A histidine lay at the centre of the site, on a β-strand between a glutamate and a valine, with helices and loops to either side. It belonged to the target, a flavodoxin-like domain-containing protein from Nocardioides, and the binder was a nanobody. All structures and outcomes below were computed, so they are plausible predictions that no experiment has checked.

Target sequence: MSRAAPSALVVYESLFDNTAQVARAIVRGLHRAGFEAHSVPVTSIASTGPVDVDLLLLGAPTHAFSLSRPSSRADAVRHGAAPERAGTGAREWIRTIGPERFGTSRVAVFDTRAARVHRLPIAAGVTAARLLRRRGFHLLRNPVAFLVEGTRGPLVEGEEDRAERWGRMIGAACLDELDHAA

Starting nanobody: QVQLVESGGGLVQAGGSLRLSCAVSGRISSNRPMGWFRQAPGKEREFVATIVWSIGLTLYADSVKGRFTISRDTAKNMVFLQMNSLKIEDTALYYCAVAKEGSDVSIDSSDDYDYWGQGTQVTVSS

The two are predicted to dock like this:
């Protein structure tokens, strides 16, 4: 029996399309690393049982140095974000996952943040990583940030290419761990 | 060549149920997303549900979560949409679709699907 291609799922929260754009680029990089990979907004996921992927990536925009909350998503809607993207976020979604949903998956996180504050130590990715570790997940690498011009974008020049390269790298890291675990 | 034929549409009372079927001719791998989209008169085509059977992933538009269930029978080469608790707002032409092969497919966007059926009409009456 031949082995199926390794699989990845990029789950993202995106109010102004910047994080979604990064997620799509990451998927391109994962495909170049040999993965069957898909990106999905967190608002579209329904629980129907275990989701069996080798690699789970979580991406979210930074809101006041952390993951979004209902109030910050409501504010985004007041400033033009689509209401259907604001019903839930990465913080809420992390609470719904654990060994029964993604228990065998390796994980990694990324965030989007404004270029002017990119070096601050507290961001959505750091918060997501902490929450995922509390849920028992092992992160492959430290969180990575991708830069946005202002609140609504666009992505800083070069960040889409960097996201694709990161996707390829994180896929390779996952494959290395899968080989050593076998 | 892949062709898709939807069936199961019709007239139903609000609160009722319908089951849509999509017969797939040709061969597609179980890792290609397949989905249902709908278009009401005067509106753009919108995402309803998608399944990636190979990994057990199902996705739903927020407006149909808890009421609709997508499933796939790869042995019979069919995709289904079970629609319960139907509302007048669900009235639309429902399309079955197969996502593009490729590295940057957004499985909840109609722009990333390359095979489409002709559609089956669902009309929900009060």
């Amino acid at each position: 029996m031949s082995r199926a291609a390794p699989s990845a799922l990029v789950v993202y929260e995106s109010l102004f399309d910047n994080t979604a754009q990064v997620a799509r680029a990451i998927v391109r990089g994962l495909h170049r690393a040999g993965f069957e990979a898909h990106s999905v907004p967190v608002t579209s996921i329904a629980s129907t049982g275990p989701v069996d992927v080798d690699l789970l990536l979580l991406g979210a925009p930074t809101h006041a140095f952390s993951l979004s909350r209902p109030s910050s998503r409501a504010d985004a809607v007041r400033h033009g974000a689509a209401p259907e993207r604001a019903g839930t976020g990465a913080r809420e979604w992390i609470r719904t996952i654990g060994p029964e949903r993604f228990g065998t998956s390796r994980v990694a996180v990324f965030d989007t943040r404004a270029a002017r504050v990119h070096r601050l130590p507290i961001a959505a990715g750091v918060t997501a990583a902490r929450l995922l570790r509390r849920r028992g997940f092992h992160l492959l690498r430290n969180p990575v940030a991708f830069l946005v011009e202002g609140t609504r974008g666009p992505l800083v020049e070069g960040e889409e290419d960097r996201a694709e390269r990161w996707g390829r790298m994180i896929g390779a890291a996952c494959l290395d761990e899968l080989d050593h675990a076998a | 060549q892949v062709q898709l034929v939807e069936s199961g549409g019709g007239l139903v009372q609000a609160g009722g149920s319908l089951r849509l079927s999509c017969a797939v001719s040709g061969r597609i791998s179980s890792n290609r997303p397949m989905g249902w989209f709908r278009q009401a008169p005067g509106k753009e085509r919108e995402f309803v549900a998608t399944i990636v059977w190979s990994i057990g992933l199902t996705l739903y538009a927020d407006s149909v979560k808890g009421r609709f269930t997508i499933s796939r029978d790869t042995a019979k080469n069919m995709v289904f949409l079970q629609m319960n608790s139907l509302k007048i707002e669900d009235t639309a032409l429902y399309y079955c679709a197969v996502a593009k092969e490729g590295s940057d497919v957004s499985i909840d966007s109609s722009d990333d699907y390359d095979y489409w059926g002709q559609g089956t009409q669902v009309t929900v009456s009060s």

Residues were numbered sequentially along each chain, without an antibody numbering scheme. At the start, the binder's P33 (CDR1) and V52 (CDR2) rested on the central histidine, H38. The rest of CDR2 and the adjoining framework ran along the target between S44 and V53, while CDR3 reached the target's V40, P41 and the helix bearing R28 and H31. Each variant was compared with the reference, meaning the best design up to that point.

The first variant combined N31T in CDR1, G56R in CDR2 and I107L in CDR3, and the modelled interaction became much stronger. T31 lay against the target's E36, as the asparagine had. The glycine had grazed the target's P50, whereas R56 also brushed D52, bringing a positive charge near a carboxylate. L107 traded the isoleucine's firm contact with V40 for light touches along H38, S39 and V40, and the binder's D108 loosened from P41. Charge pairing may have helped, but no mutation could be credited separately. This variant became the reference.

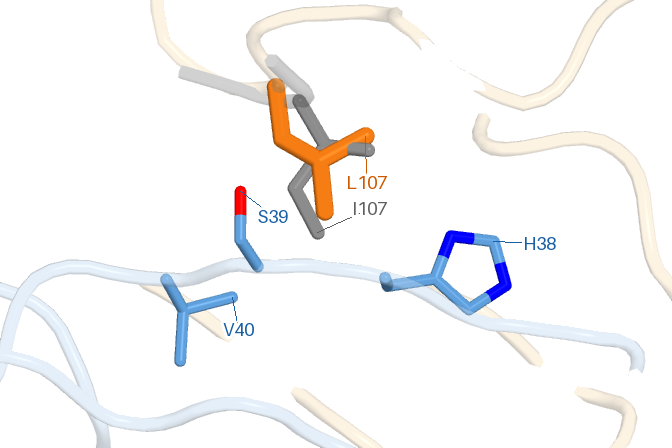
I107L beside the target's H38, S39 and V40, with the old side chain in gray, the new one in orange and target residues in blue. In every panel, a dashed line is a polar contact in that particular model; the text follows the consensus of the predictions, so the two can differ.

S54V, in CDR2, made the modelled interaction much weaker. The serine had formed a hydrogen bond with the target's E36, and with valine the nanobody could not be placed reliably. Valine has no hydroxyl to offer a carboxylate, so the loss of that bond was a likely cause. The reference was kept.

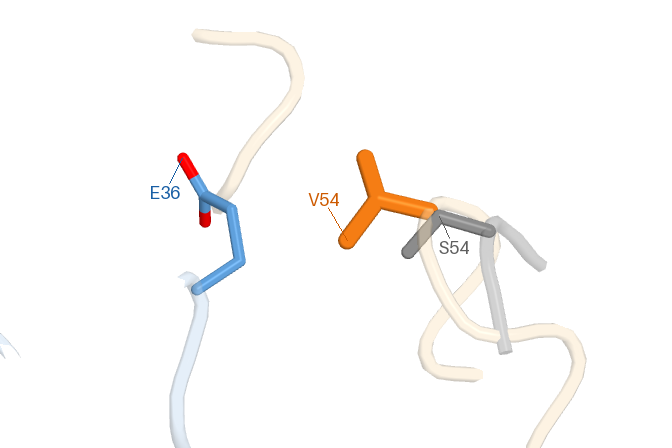
S54V next to the target's E36.

With S54I and D108E, in CDR2 and CDR3, the modelled interaction weakened. I54 only skimmed the target's E36, without the serine's hydrogen bond. The longer E108 formed a hydrogen bond to the target's S44, which the aspartate had merely brushed, and the binder's L57 moved from L9 to V51. The new bond may have partly offset the lost one, but the pair was dropped.

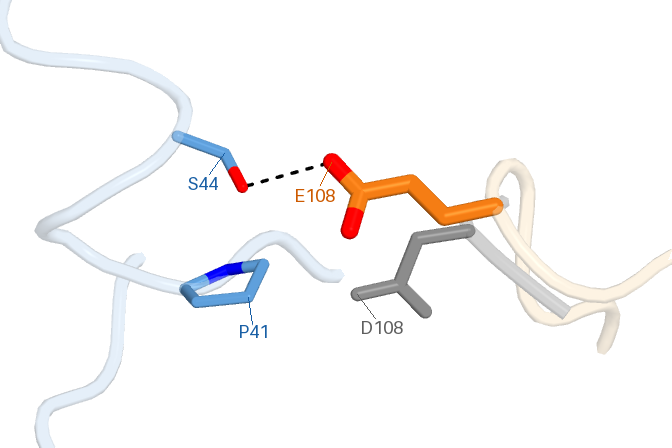
D108E with the target's P41 and S44.

S54Y in CDR2, together with S103T and L107M in CDR3, left the modelled interaction far weaker. In the reference, S54 had bonded to the target's E36, S103 had leaned on H31 and L107 had lightly touched H38 through V40. The variant had no dependable binding position. Tyrosine carries its hydroxyl much farther from the backbone than serine does, which could have spoiled the bond to E36, although the CDR3 mutations may have contributed. None was retained.

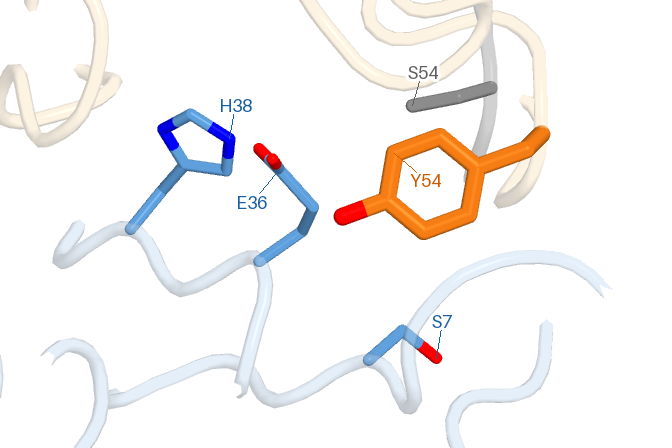
S54Y among the target's S7, E36 and H38.

L57F, in CDR2, weakened the modelled interaction sharply. The leucine had sat against the target's L9 and I45. Phenylalanine kept these neighbours and added V40, T48 and V51, while the binder's L59 lost its contact with I45. Touching more of the target was therefore no guarantee of improvement, and the rigid ring may have crowded the leucine nearby. L57 stayed.

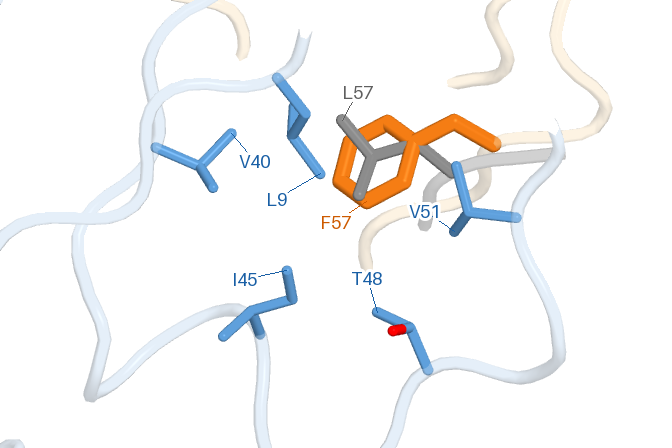
L57F among the target's L9, V40, I45, T48 and V51.

For I55Y, also in CDR2, the modelled interaction was much weaker. The isoleucine had lain against the target's D52 and V53, with a backbone-to-backbone hydrogen bond to D52. Tyrosine preserved all this, reached S7 and E36, and formed a hydrogen bond to H38. The binder's R56 also gained a salt bridge with D52, and L107 settled against H38. These contacts did not explain the loss, and the reference was unchanged.

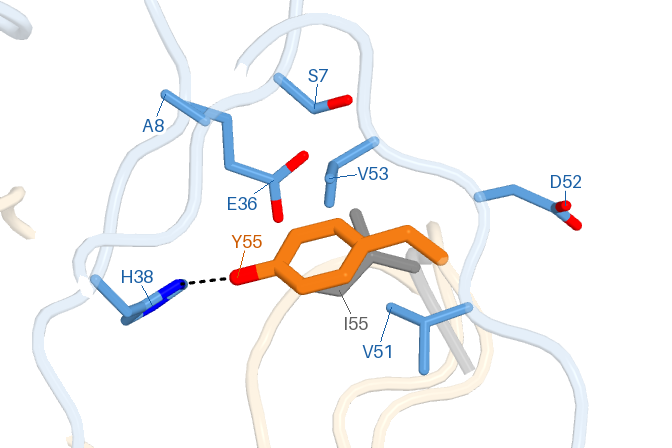
I55Y with the target's S7, E36, H38, D52 and V53.

Pairing T31G in CDR1 with L57H in CDR2 greatly weakened the modelled interaction. T31 had rested on the target's E36 and L57 on L9 and I45, but the variant could not be positioned with any certainty. Glycine removed a side chain, and histidine brought a polar ring to a hydrophobic patch. Either could have been responsible, and both were discarded.

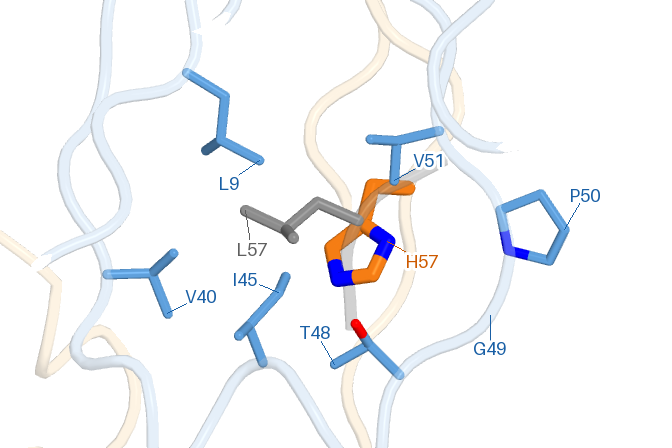
L57H near the target's L9, V40, I45 and V51.

L59R, in CDR2, gave a far weaker modelled interaction. The leucine had covered the target's V40, S44 and I45, whereas arginine lay against T48 and the nanobody shifted. In CDR3, D104 gained a hydrogen bond to the target's Y12, and V105 met H38 and made a backbone bond with S39. Meanwhile the binder's I55, L57 and S103 lost their side-chain contact with D52, L9 and H31, respectively. A long, charged side chain probably could not replace leucine on this largely nonpolar surface, and L59 was kept.

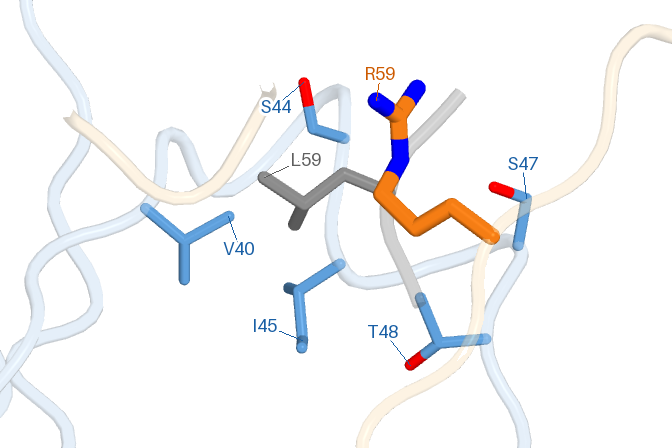
L59R with the target's V40, S44, I45 and T48.

D111E, in CDR3, made the modelled interaction stronger. The mutation kept the negative charge and lengthened the side chain by a methylene group. Neither residue touched the target consistently, so the contacts offered no explanation, though an effect on the loop's shape was possible. This variant became the reference.

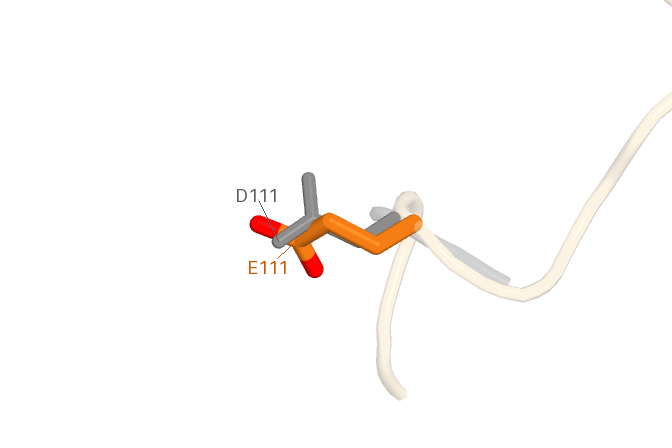
D111E, with no target residue close enough to be drawn.

When P33T, S54R and D104W were introduced, one in each CDR, the modelled interaction grew much weaker. T33 only grazed the target's H38, on which the proline had rested. R54 replaced the serine's hydrogen bond to E36 with a salt bridge and also bonded to the backbone of A5. W104 lay against the target's V27 and H31, with a hydrogen bond to the latter, but gave up the aspartate's contact with R24 and salt bridge with R28. The binder's I55 gained V51 and L107 gained H38, while T31 left E36 and S103 left R28. Removing an acid from beside the target's arginines was plausibly costly, but the effects could not be separated, and the variant was set aside.

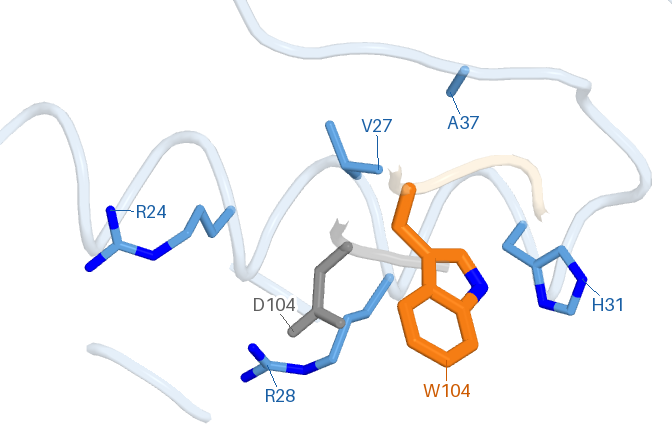
D104W beside the target's R24, V27, R28 and H31.

I55A, in CDR2, caused a large weakening of the modelled interaction. No reliable placement remained to show whether the backbone bond to the target's D52 survived. Alanine could in principle make that bond, so the isoleucine's bulk against D52 and V53 probably mattered too. Since tyrosine had also done poorly, the position seemed to call for a particular size and shape. I55 remained.

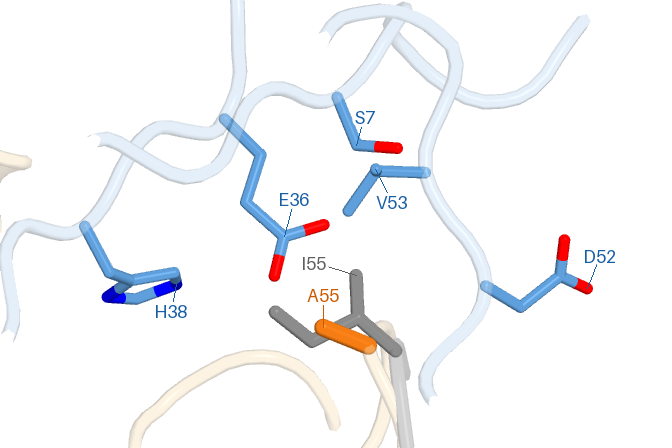
I55A laid onto the reference's pose, with the target's S7, E36, H38, D52 and V53.

The modelled interaction was much weaker with S54N in CDR2. Asparagine can donate hydrogen bonds, yet here it only brushed the target's E36 and D52, and the serine's bond to E36 was gone. Polarity alone was apparently insufficient, which suggested that the serine's short reach was important. The serine was retained.

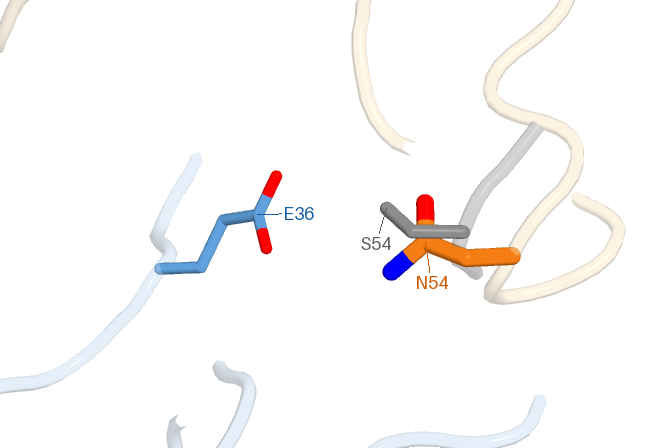
S54N next to the target's E36.

I28V and T31S in CDR1, combined with S106P in CDR3, weakened the modelled interaction severely. Of the original residues, only T31 had touched the target steadily, at E36, and the variant found no trustworthy position. Valine and serine each removed a carbon, while proline restricted the backbone, so altered loop shapes were a possible cause. None was carried forward.

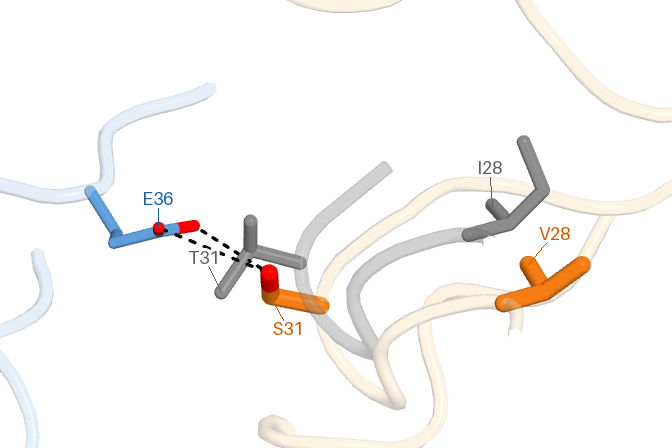
T31S and I28V, shown with the target's E36.

With I55N in CDR2, the modelled interaction became far weaker. The isoleucine had fitted against the target's D52 and V53, but the asparagine variant could not be placed dependably. Asparagine is closer to isoleucine in size than alanine is, so this result suggested that hydrophobic character counted as well. The reference stood.

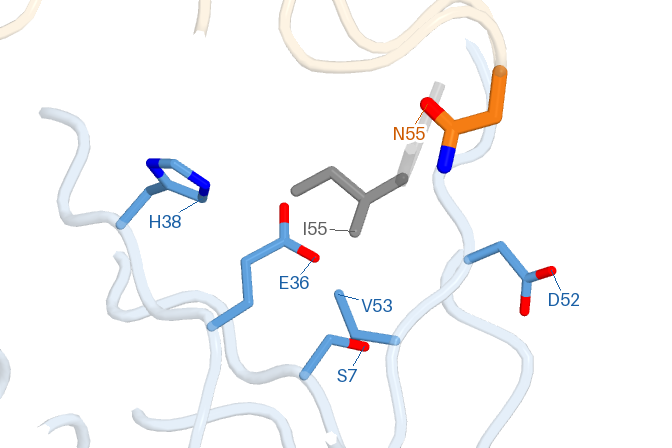
I55N laid onto the reference's pose, with the target's S7, E36, H38, D52 and V53.

R56Y and L57F, side by side in CDR2, produced a much weaker modelled interaction. R56 had lightly touched the target's P50, V51 and D52, and L57 had rested on V51. With both rings present, the binding position was uncertain. L57F had already done badly alone, so the result said little about tyrosine or the loss of charge near D52. Neither mutation was kept.

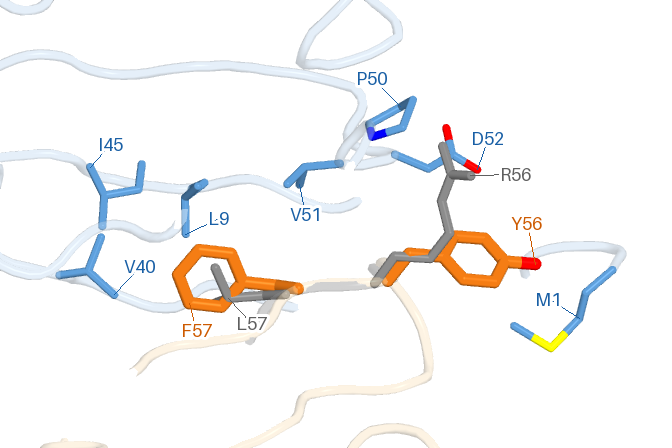
L57F and R56Y near the target's L9, I45, P50, V51 and D52.

V105G and D108V, both in CDR3, strengthened the modelled interaction. Neither original residue had held a steady contact in the reference. G105 now brushed the target's R24 and S39, and V108 lay against P41, a nonpolar ring well suited to valine. The binder's D104 gained contact with V27 and a backbone hydrogen bond to S39, and L107 settled on H38, while S103 left R28 and H31. Glycine may have let the loop rearrange as valine supplied a new contact, but neither was tested alone. This variant became the reference.

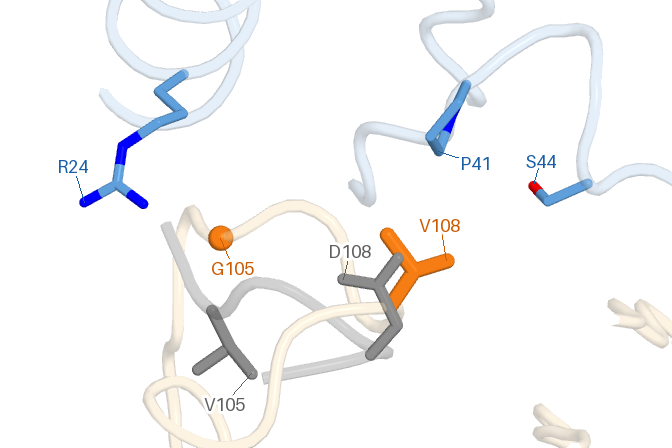
D108V and V105G with the target's R24, P41 and S44.

That design was the best overall, carrying N31T, G56R, V105G, I107L, D108V and D111E. Its modelled interaction was much stronger than that of the starting nanobody, and its interface was predicted with confidence.

Final nanobody: QVQLVESGGGLVQAGGSLRLSCAVSGRISSTRPMGWFRQAPGKEREFVATIVWSIRLTLYADSVKGRFTISRDTAKNMVFLQMNSLKIEDTALYYCAVAKEGSDGSLVSSEDYDYWGQGTQVTVSS

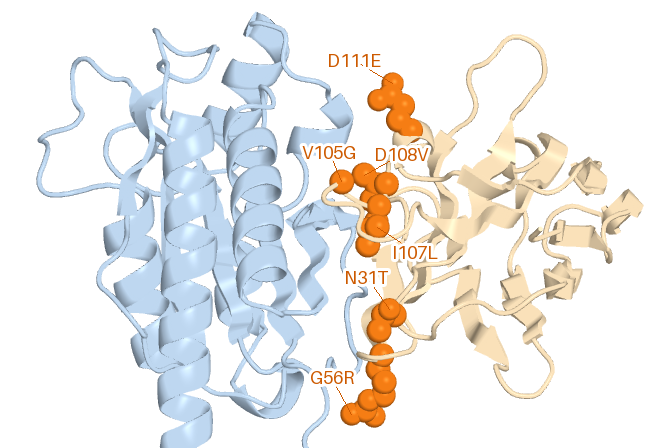
The whole final complex, with the target in pale blue, the binder in pale orange and side chains that differ from the start as orange spheres.

The predictions favored a closely fitted CDR2, with a small hydroxyl at S54 for the target's E36, an aliphatic I55 against D52 and V53, L57 on L9 and V51, and L59 over V40, S44 and I45. Around this core, the binder's R56 made a salt bridge with D52, T58 and Y60 made backbone bonds with A46 and S44, and K65 bonded to the backbone of T43 and I45. The target's H38 was covered by the binder's nonpolar P33, V52 and L107, while T31 lay on E36. In CDR3, the favored design set an acidic D104 against the target's R24 and R28 and a nonpolar V108 on P41, with G105 and E111 in the loop, though of these only E111 was tested alone.

The predictions argued against replacing the binder's S54, putting aromatic rings at 55 or 57, making 55 small or polar, and placing arginine at 59. On this target they favored side chains of matching size and chemistry over larger ones that simply touched more of the surface.